User: What surface does this antibody Fv cover on its target, N(4)-acetylcytidine amidohydrolase from Shewanella sp.?

Target: MLTKITFFERFEQDILSGAKTITLRDEAESHVFAGQILPVSTFEDDRWFCDIEVIEVVPVLFSELTEQHAAQENMTLPELRRVIQEIYPGLEQLFQIRFCLVQ

Starting Fv: VH: QVQLVQSGAEVKKPGSSVKVSCKASGGSLWVSLFSWVRQAPGQGLEYLGWILPEDGVTKYNEKFKGRVTITADKSTSTAYMELSSLRSEDTAVYYCARENLFFGTASHGPDYWGQGTMVTVSS VL: DVVMTQSPLSLPVTLGQPASISCRSSQSLLNRRISVSRYWFQQRPGQSPRRLIYKVSKRDSGVPDRFSGSGSGTDFTLKISRVEAEDVGVYYCMQNVNGHETFGQGTKLEIK

Predicted complex (target, then binder):
């Protein structure tokens, strides 16, 4: 069970503004549940910057990734697919975590 | 396929500096973390630091803070490690390694390693 | 910083027999997703390190299934079910927390 979650610093503003509400994770980082409150830190220096509430966690097939998934990662869909294959060779399933900022 | 090619071996005098380069080809370079690891003769692996080229952020092993500087050049897809105030115990093979860090926290460890650069510090 | 301690440091093994290498971290990392921060590397004589196992138990592409990783809490294990001649080398465990890499001392595997 995850007790905190991190993002690259470049996503901080997107999260705080509400523009980023989805993250893709592998199975190891998918162990969260709807309603769970998670403290959020930057990856670069582990600096806390907000709390989020998990809205849902759903499996997503690699073959069914969309332009929306890519936009949430600030990429084009071809770029997203290429990067995932480099990180996770042969991976067929990811997990979409939808979240909102805790006010 | 990602390949990491490092600059050639160097012989340095104590008190000088060395700068080792690591050129990356293939793959998505700017979603990658580049780390530097050294290995003294007959010894184990020792981490020096990393750079995230997308935003230029670096982290250093505190043991080397003040002597090591890591940089990257986006236009040439090349990472650099500079170690100053060299001593004989800095004699080692210096490796660069790459790790894809796309989703913010999912670390897979270094999956691609350069061939290593031998740095010899002797008078 | 976290210290990673490997055991044994020298491991002579007869061909075809199993081998087991242990790694222990100096800190309990229960709240740091320890199951995703553990790695095993192989360094054959004269070569760069090669990743074998990532995220505690996942084999890298091209790694034979005779290699397996396991562990929880502070204790992690690499097992080779049947040692082959090509397995000679030094094996390192590694922890990676926010990019800060910490290696064990290494275990030199040799054929008797």
């Amino acid at each position: 069970m995850l007790t905190k979650i991190t993002f690259f610093e470049r996503f901080e503003q997107d999260i705080l503004s509400g523009a980023k509400t989805i993250t893709l994770r592998d199975e190891a980082e998918s162990h969260v549940f709807a309603g769970q409150i998670l403290p959020v830190s930057t990856f670069e220096d582990d600096r806390w910057f907000c709390d989020i509430e998990v809205i849902e966690v759903v499996p997503v097939l690699f073959s069914e990734l969309t332009e929306q998934h890519a936009a949430q990662e600030n990429m084009t869909l071809p770029e997203l697919r290429r990067v995932i294959q480099e990180i996770y060779p042969g991976l067929e399933q990811l997990f979409q975590i939808r979240f909102c900022l805790v006010q | 396929q990602v390949q990491l090619v490092q600059s050639g071996a160097e012989v340095k005098k104590p008190g000088s500096s060395v700068k080792v380069s690591c050129k990356a080809s293939g793959g998505s370079l700017w979603v990658s973390l580049f780390s530097w690891v050294r290995q003294a003769p007959g010894q184990g692996l020792e981490y020096l630091g990393w750079i995230l080229p997308e935003d230029g952020v670096t982290k250093y092993n505190e043991k080397f803070k003040g002597r090591v500087t890591i940089t990257a050049d986006k236009s040439t897809s090349t990472a650099y490690m500079e170690l100053s105030s060299l001593r004989s115990e800095d004699t080692a093979v210096y490796y660069c390694a790459r790790e894809n860090l796309f989703f913010g926290t999912a670390s897979h460890g270094p999956d691609y390693w350069g061939q290593g650069t031998m740095v010899t510090v002797s008078s | 910083d976290v210290v990673m301690t490997q055991s044994p440091l020298s491991l002579p093994v007869t061909l075809g027999q199993p081998a087991s290498i242990s790694c222990r971290s100096s800190q309990s990392l229960l709240n740091r997703r320890i199951s995703v921060s553990r790695y095993w590397f192989q360094q054959r004589p004269g070569q760069s390190p090669r990743r074998l196992i990532y995220k505690v138990s996942k084999r890298d592409s091209g790694v034979p299934d005779r290699f397996s990783g396991s562990g929880s809490g502070t204790d992690f294990t690499l097992k080779i079910s049947r040692v082959e001649a090509e397995d000679v080398g030094v094996y390192y465990c590694m922890q990676n927390v926010n990019g800060h890499e910490t290696f064990g001392q290494g275990t030199k595997l040799e054929i008797k």

Reply: It covers hydrophobic patches around target F8, F43, I87 and Y88, along with charged residues such as R10, R25, E44 and E86. The structures and binding outcomes here all come from computation, not measurement. Numbering is sequential along each chain; binder residues carry VH or VL, and unprefixed residues are the target's. Each trial alters the template, the best design so far.

User: What does VH D55Y+N100V do?

Reply: VH D55 sits near the like-charged E9 and E44, and VH N100 touches I87. The pair is predicted to be deleterious. No reliable pose emerges, so contacts cannot explain why.

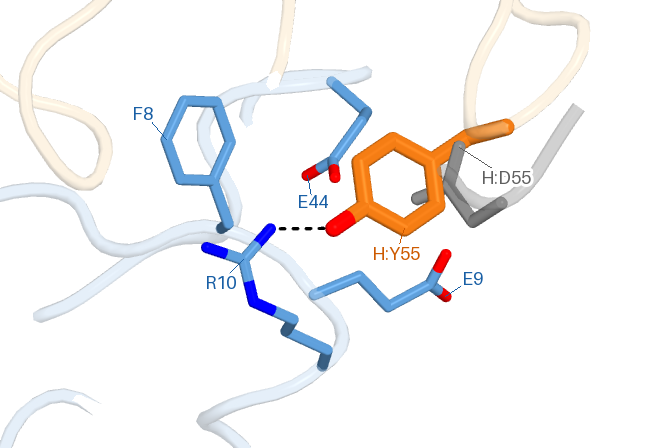
VH D55Y near target E9 and E44, with the old side chain gray, the new one orange and target residues blue. Dashes in these pictures mark polar contacts in a single prediction; only those that persist from model to model count as bonds in the text.

User: And VH F102V+H108D?

Reply: VH F102 rests on I87, and VH H108 on Y88. This variant is predicted to bind worse. The valine meets R25 and Y88, while the aspartate approaches D26, which loses its salt bridge to VL K55. Repulsion and the loss of a phenyl ring may both contribute.

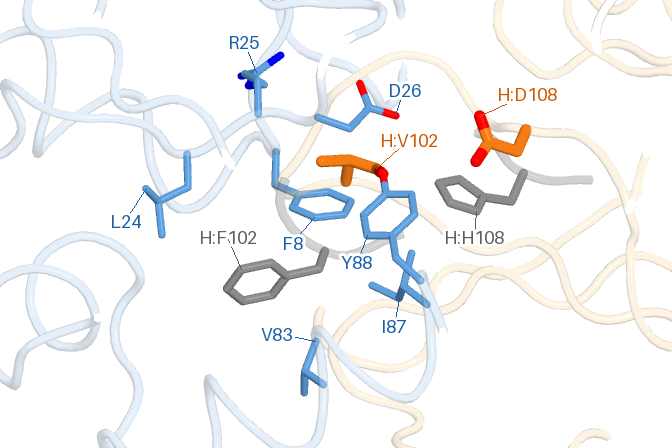
VH F102V+H108D with target R25, D26, I87 and Y88.

User: How about VH S28T+N100L?

Reply: The VH S28 backbone hydrogen-bonds to E86, and VH N100 contacts I87. The prediction is neutral, so the template stays. Threonine adds V83 packing and another bond to E86, and leucine spans E86 and I87. However, VH F103 leaves L24 and I84, perhaps cancelling those gains.

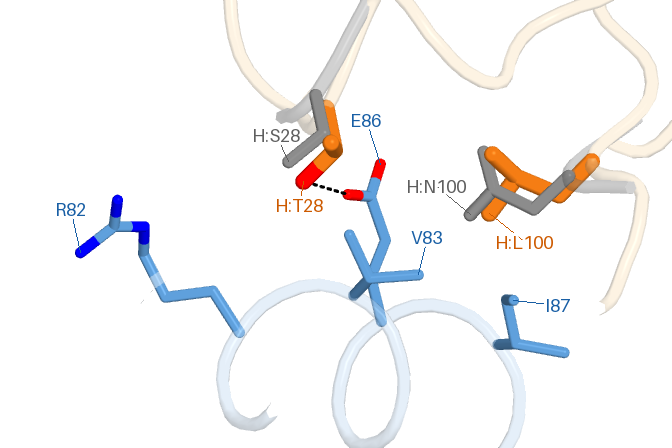
VH S28T+N100L beside target V83, E86 and I87.

User: What happens with VL R33Y+N98M?

Reply: VL R33 forms a salt bridge with E29 near the like-charged R25, while VL N98 grazes F43 and D46. Predicted binding is worse. Without a dependable pose, the cause remains unclear.

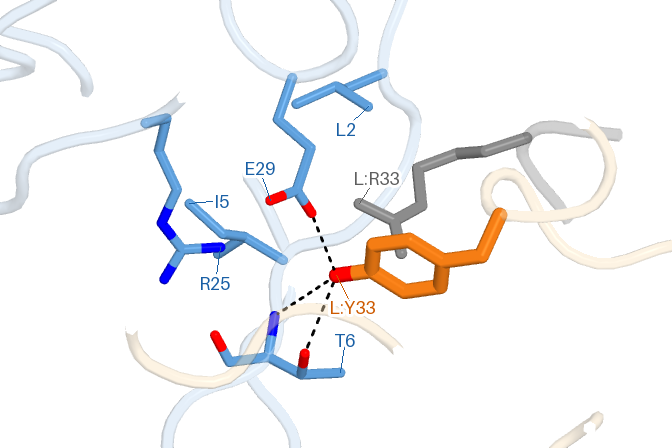
VL R33Y near target T6, R25 and E29.

User: And VH L52I+L101E?

Reply: VH L52 lies against F8 and E44, and VH L101 against F8 and F43. The pair is predicted to be beneficial and enters the template. Isoleucine keeps the same partners, while glutamate retains F8 and forms a salt bridge with R10. VH A106 also gains F8 and F43. The new charge pair is a plausible reason, though neither change is tested alone.

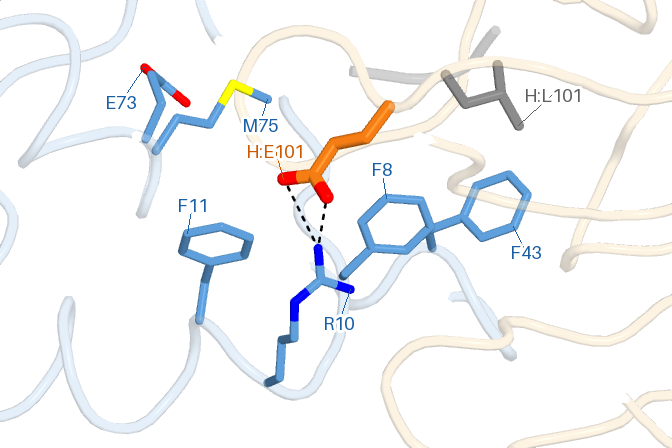
VH L101E with target F8, R10 and F43.

User: What does VH E101K do?

Reply: VH E101 touches F8 and pairs with R10. Reversing its charge is predicted to be deleterious. Lysine contacts F43 instead, and the pose moves, suggesting that an acid suits the neighbourhood of R10.

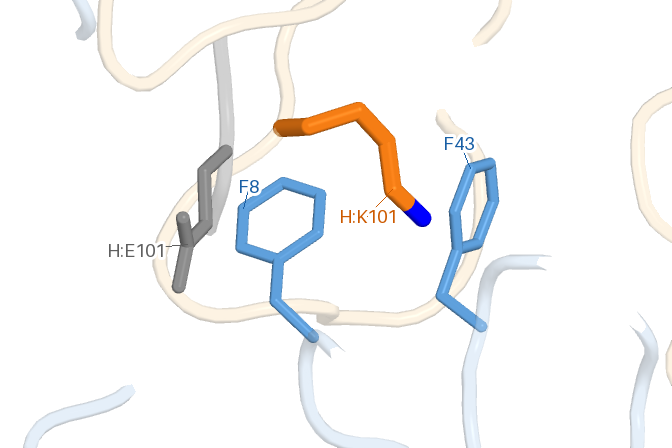
VH E101K near target F8 and F43, with the old binder overlaid on the new pose.

User: How does VH V31Y+G109K fare?

Reply: Neither original residue contacts the target consistently. The variant is predicted to bind far worse. It has no trustworthy pose; added bulk may be responsible, but this trial cannot say at which position.

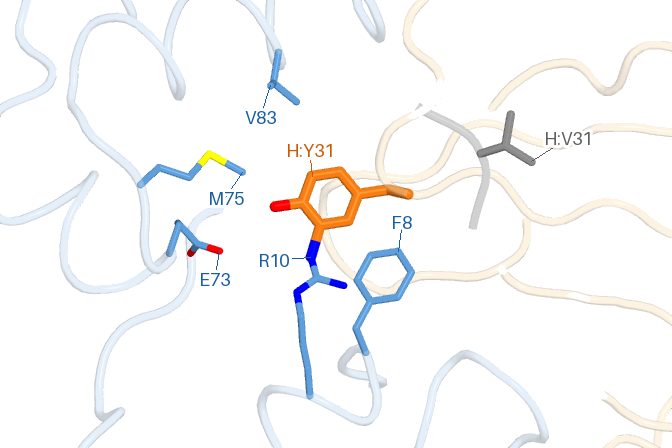
VH V31Y near target M75 and V83, with the old binder overlaid on the new pose.

User: What about VH G104V + VL R32D?

Reply: The VH G104 backbone hydrogen-bonds to E73 and the F8 backbone, and VL R32 touches L2 and K4. The predicted effect is probably deleterious. In a shifted pose, valine contacts F8 and F43 and its backbone bonds to T6, while aspartate bonds to the L2 backbone. A side chain may prevent the close approach glycine allows.

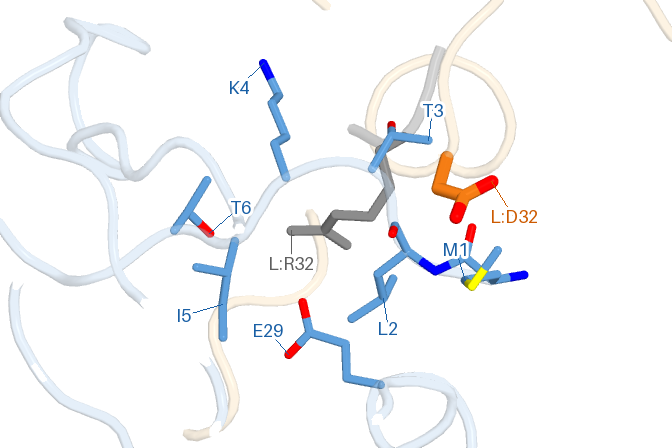
VL R32D beside target L2 and K4.

User: And VH F102Y + VL R33Y?

Reply: VH F102 contacts D26, I87 and Y88; VL R33 touches K4 and T6 and pairs with D46. Worse binding is predicted. The VH tyrosine reaches I84, L91 and L94, and the VL tyrosine bonds to R25 and the T6 backbone. But VH E101 loses F8 and R10 and approaches E29, which may outweigh those additions.

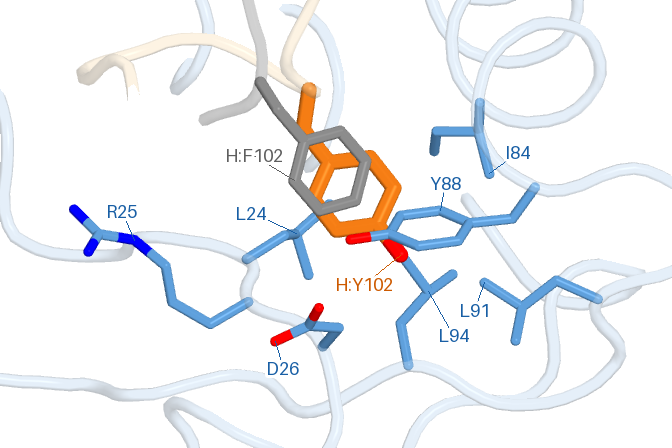
VH F102Y among target R25, I84, Y88 and L94.

User: What comes of VH G27H+S32L?

Reply: VH G27 only brushes E86, and VH S32 touches F8. Together the changes are predicted to be deleterious. Histidine bonds to E86, but leucine finds no stable partner. The binder shifts and VH L33 and VH W50 leave F43, a likely cost.

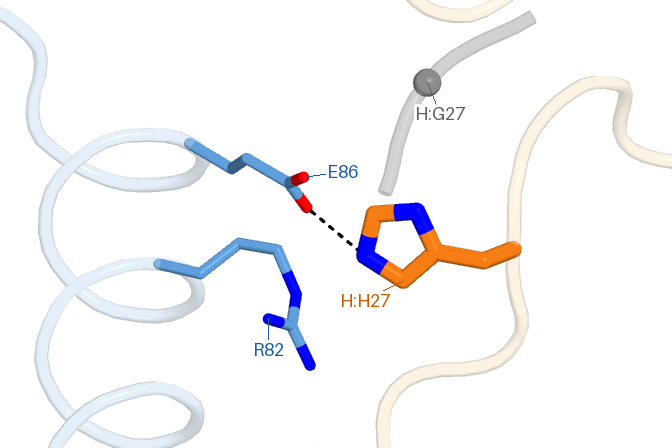
VH G27H near target R82 and E86, with the old binder overlaid on the new pose.

User: What does VH G104M do?

Reply: VH G104 makes its backbone bonds to F8 and E73. The methionine variant is predicted to bind worse. Its side chain meets F7, F8, F11 and R25, but both bonds disappear as the pose moves. Extra packing apparently cannot replace that backbone fit.

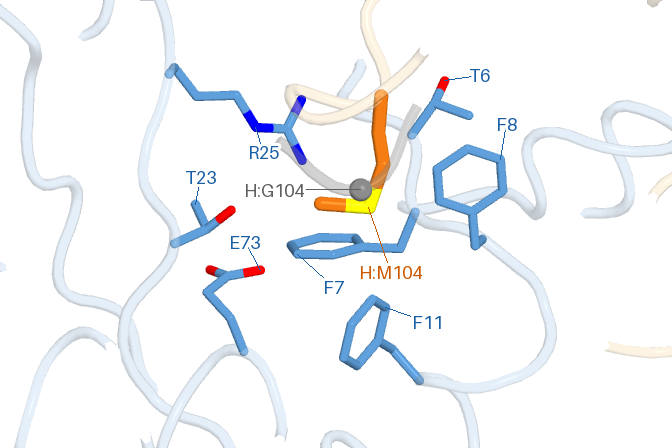
VH G104M among target F7, F8, F11 and R25, with the old binder overlaid on the new pose.

User: And VH G104Y + VL R33Q?

Reply: The glycine bonds to F8 and E73, and the arginine contacts K4, T6 and D46. This pair is predicted to be strongly deleterious. No convincing pose results, though crowding by the ring would fit the other glycine replacements here.

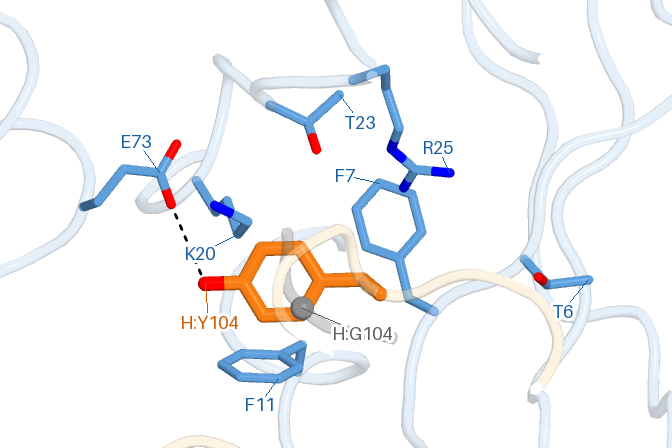
VH G104Y near target F7, F11 and E73.

User: How about VH S28T + VL R33N?

Reply: VH S28 touches R82 and bonds to E86; VL R33 lies along K4 and T6, paired with D46. The result is predicted to be neutral, leaving the template unchanged. Threonine contacts V83, and asparagine bonds to the K4 backbone. The D46 salt bridge goes, as does that between VH R98 and E86, so new contacts may compensate.

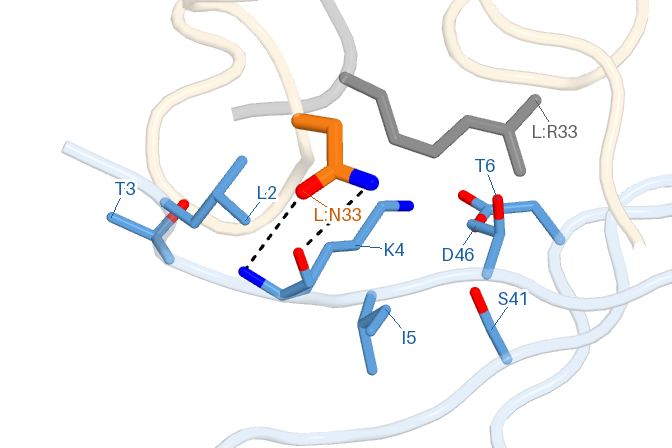
VL R33N with target K4, T6 and D46.

User: What happens with VH F103K+G104F?

Reply: VH F103 nestles among L24, R25, E73, L80, I84 and L94, while VH G104 bonds to F8 and E73. Predicted binding is far worse, with no reliable pose. Putting a charge in a largely hydrophobic pocket and a ring in place of glycine could each be costly.

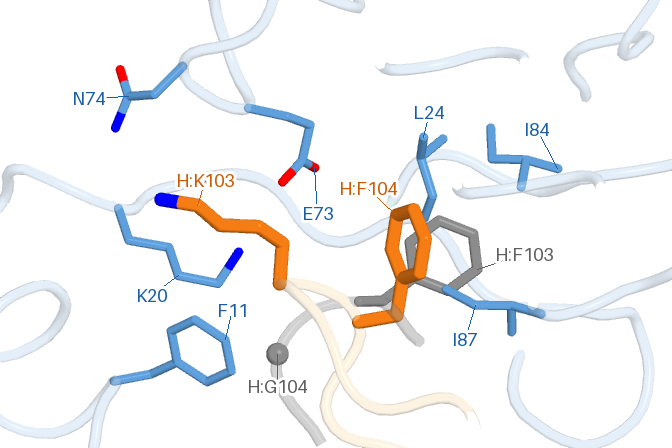
VH F103K+G104F near target L24, E73 and I84.

User: And VH A106V + VL R32S?

Reply: VH A106 fits against F8 and F43, and VL R32 against L2 and K4. The combination is predicted to be deleterious. The pose shifts, valine meets E29, and serine bonds to the backbone of M1, L2 and T3. Valine may be too bulky for alanine's place by the rings.

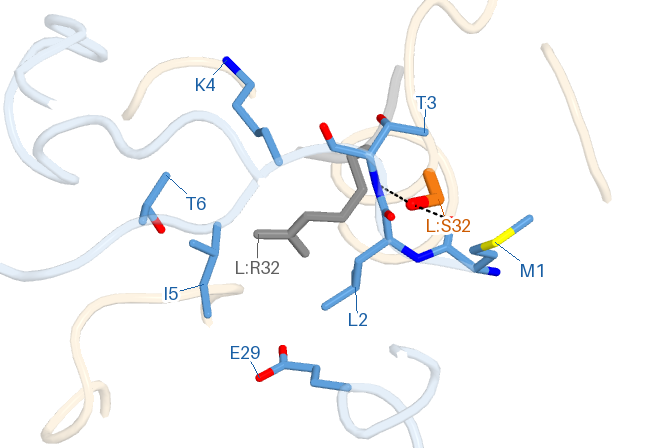
VL R32S beside target M1, L2 and T3.

User: What about VH W50K+E101Q?

Reply: VH W50 covers F43 and E44, and VH E101 engages F8 and R10. This design is predicted to bind worse. Lysine has no lasting contact, and glutamine touches F8 and F43 without a salt bridge. In the altered pose, VH F103 also loses I84 and L94. Both lost packing and lost charge pairing probably matter.

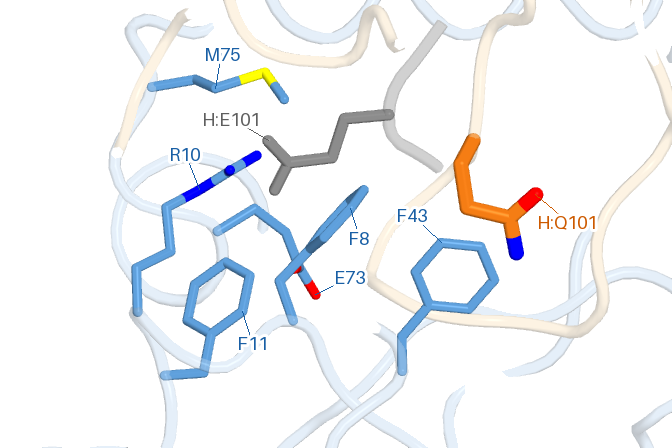
VH E101Q with target F8, R10 and F43.

User: How does VH V31Y+N100L fare?

Reply: VH V31 has no regular partner; VH N100 bonds to E86 and touches I87. The pair is predicted to be slightly beneficial and joins the template. Tyrosine lies against M75 and E79 and hydrogen-bonds to the latter, while leucine covers E86 and I87. The tyrosine's reach may help, which casts suspicion on VH G109K in the earlier pairing.

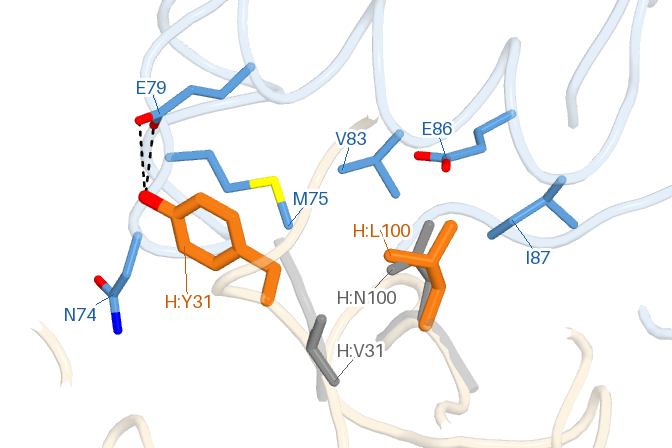
VH V31Y+N100L with target M75, E79, E86 and I87.

User: And VL R32S alone?

Reply: VL R32 now touches just K4. The variant is predicted to bind slightly better and becomes the template. Serine makes no consistent contact, while VL K55 gains packing against E29. Removing a positive charge near K4 may help. This also suggests that VH A106V is the liability in their shared trial.

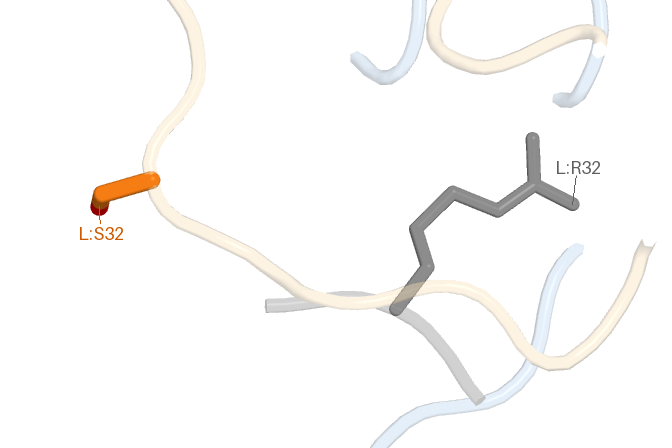
VL R32S, with the old binder overlaid on the new pose and no target residue close enough to draw.

User: What does VH G109K + VL R38L do?

Reply: Neither original residue has a persistent target contact. The changes are predicted to be strongly deleterious. Lysine bonds to Y88 and leucine finds no partner, while the binder shifts and loses contacts with E79, F43 and E44. Both trials containing VH G109K fare badly, hinting that the loop's shape depends on this glycine, though the change is never isolated.

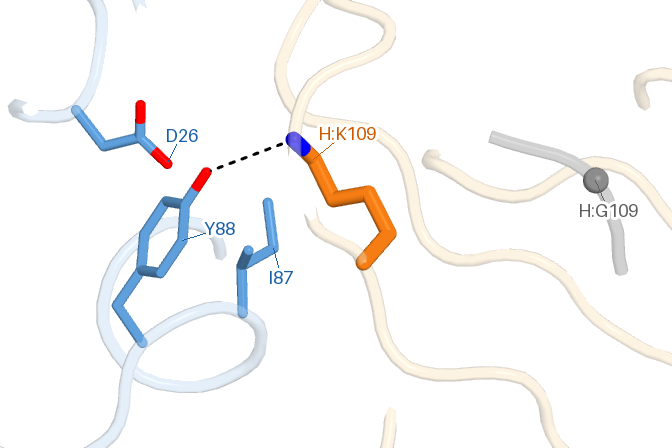
VH G109K near target D26, I87 and Y88, with the old binder overlaid on the new pose.

User: Which design is best overall?

Reply: It carries VH V31Y+L52I+N100L+L101E and VL R32S. It is predicted to bind far better than the start, with moderate confidence in the modelled interface.

Final Fv: VH: QVQLVQSGAEVKKPGSSVKVSCKASGGSLWYSLFSWVRQAPGQGLEYLGWIIPEDGVTKYNEKFKGRVTITADKSTSTAYMELSSLRSEDTAVYYCARELEFFGTASHGPDYWGQGTMVTVSS VL: DVVMTQSPLSLPVTLGQPASISCRSSQSLLNSRISVSRYWFQQRPGQSPRRLIYKVSKRDSGVPDRFSGSGSGTDFTLKISRVEAEDVGVYYCMQNVNGHETFGQGTKLEIK

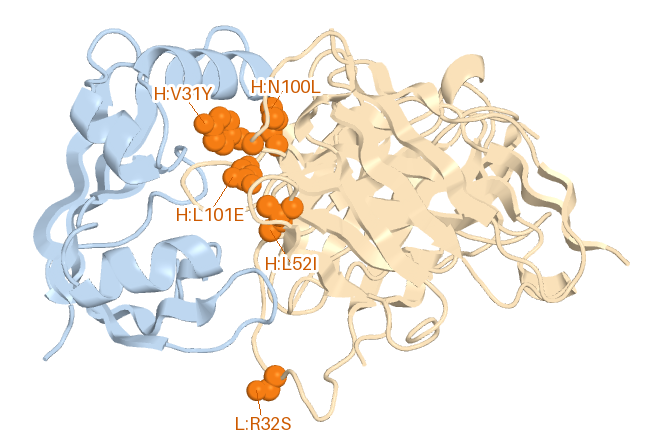
The final complex, with the target pale blue, the binder pale orange and the changed side chains as orange spheres.

User: What does this target want from a binder?

Reply: The predictions favor an interface built around CDR-H3. That means an acid at VH 101 facing R10, phenylalanines at VH 102 against I87 and Y88 and at VH 103 in the hydrophobic pocket, glycine at VH 104 for backbone bonds, and a small residue at VH 106 against F8 and F43.

Around that core, they favor keeping VH W50 on F43, VH H108 on Y88 and the positive VL K55 beside D26 and E29. Tyrosine at VH 31 together with leucine at VH 100 adds a little, as does serine at VL 32.

They argue against bulk at VH 104 and positive charge at VH 101. Less certainly, because the evidence comes from paired changes, they disfavor lysine at VH 103 or VH 109 and an acid near D26. New contacts that displace the core generally come with worse predicted binding.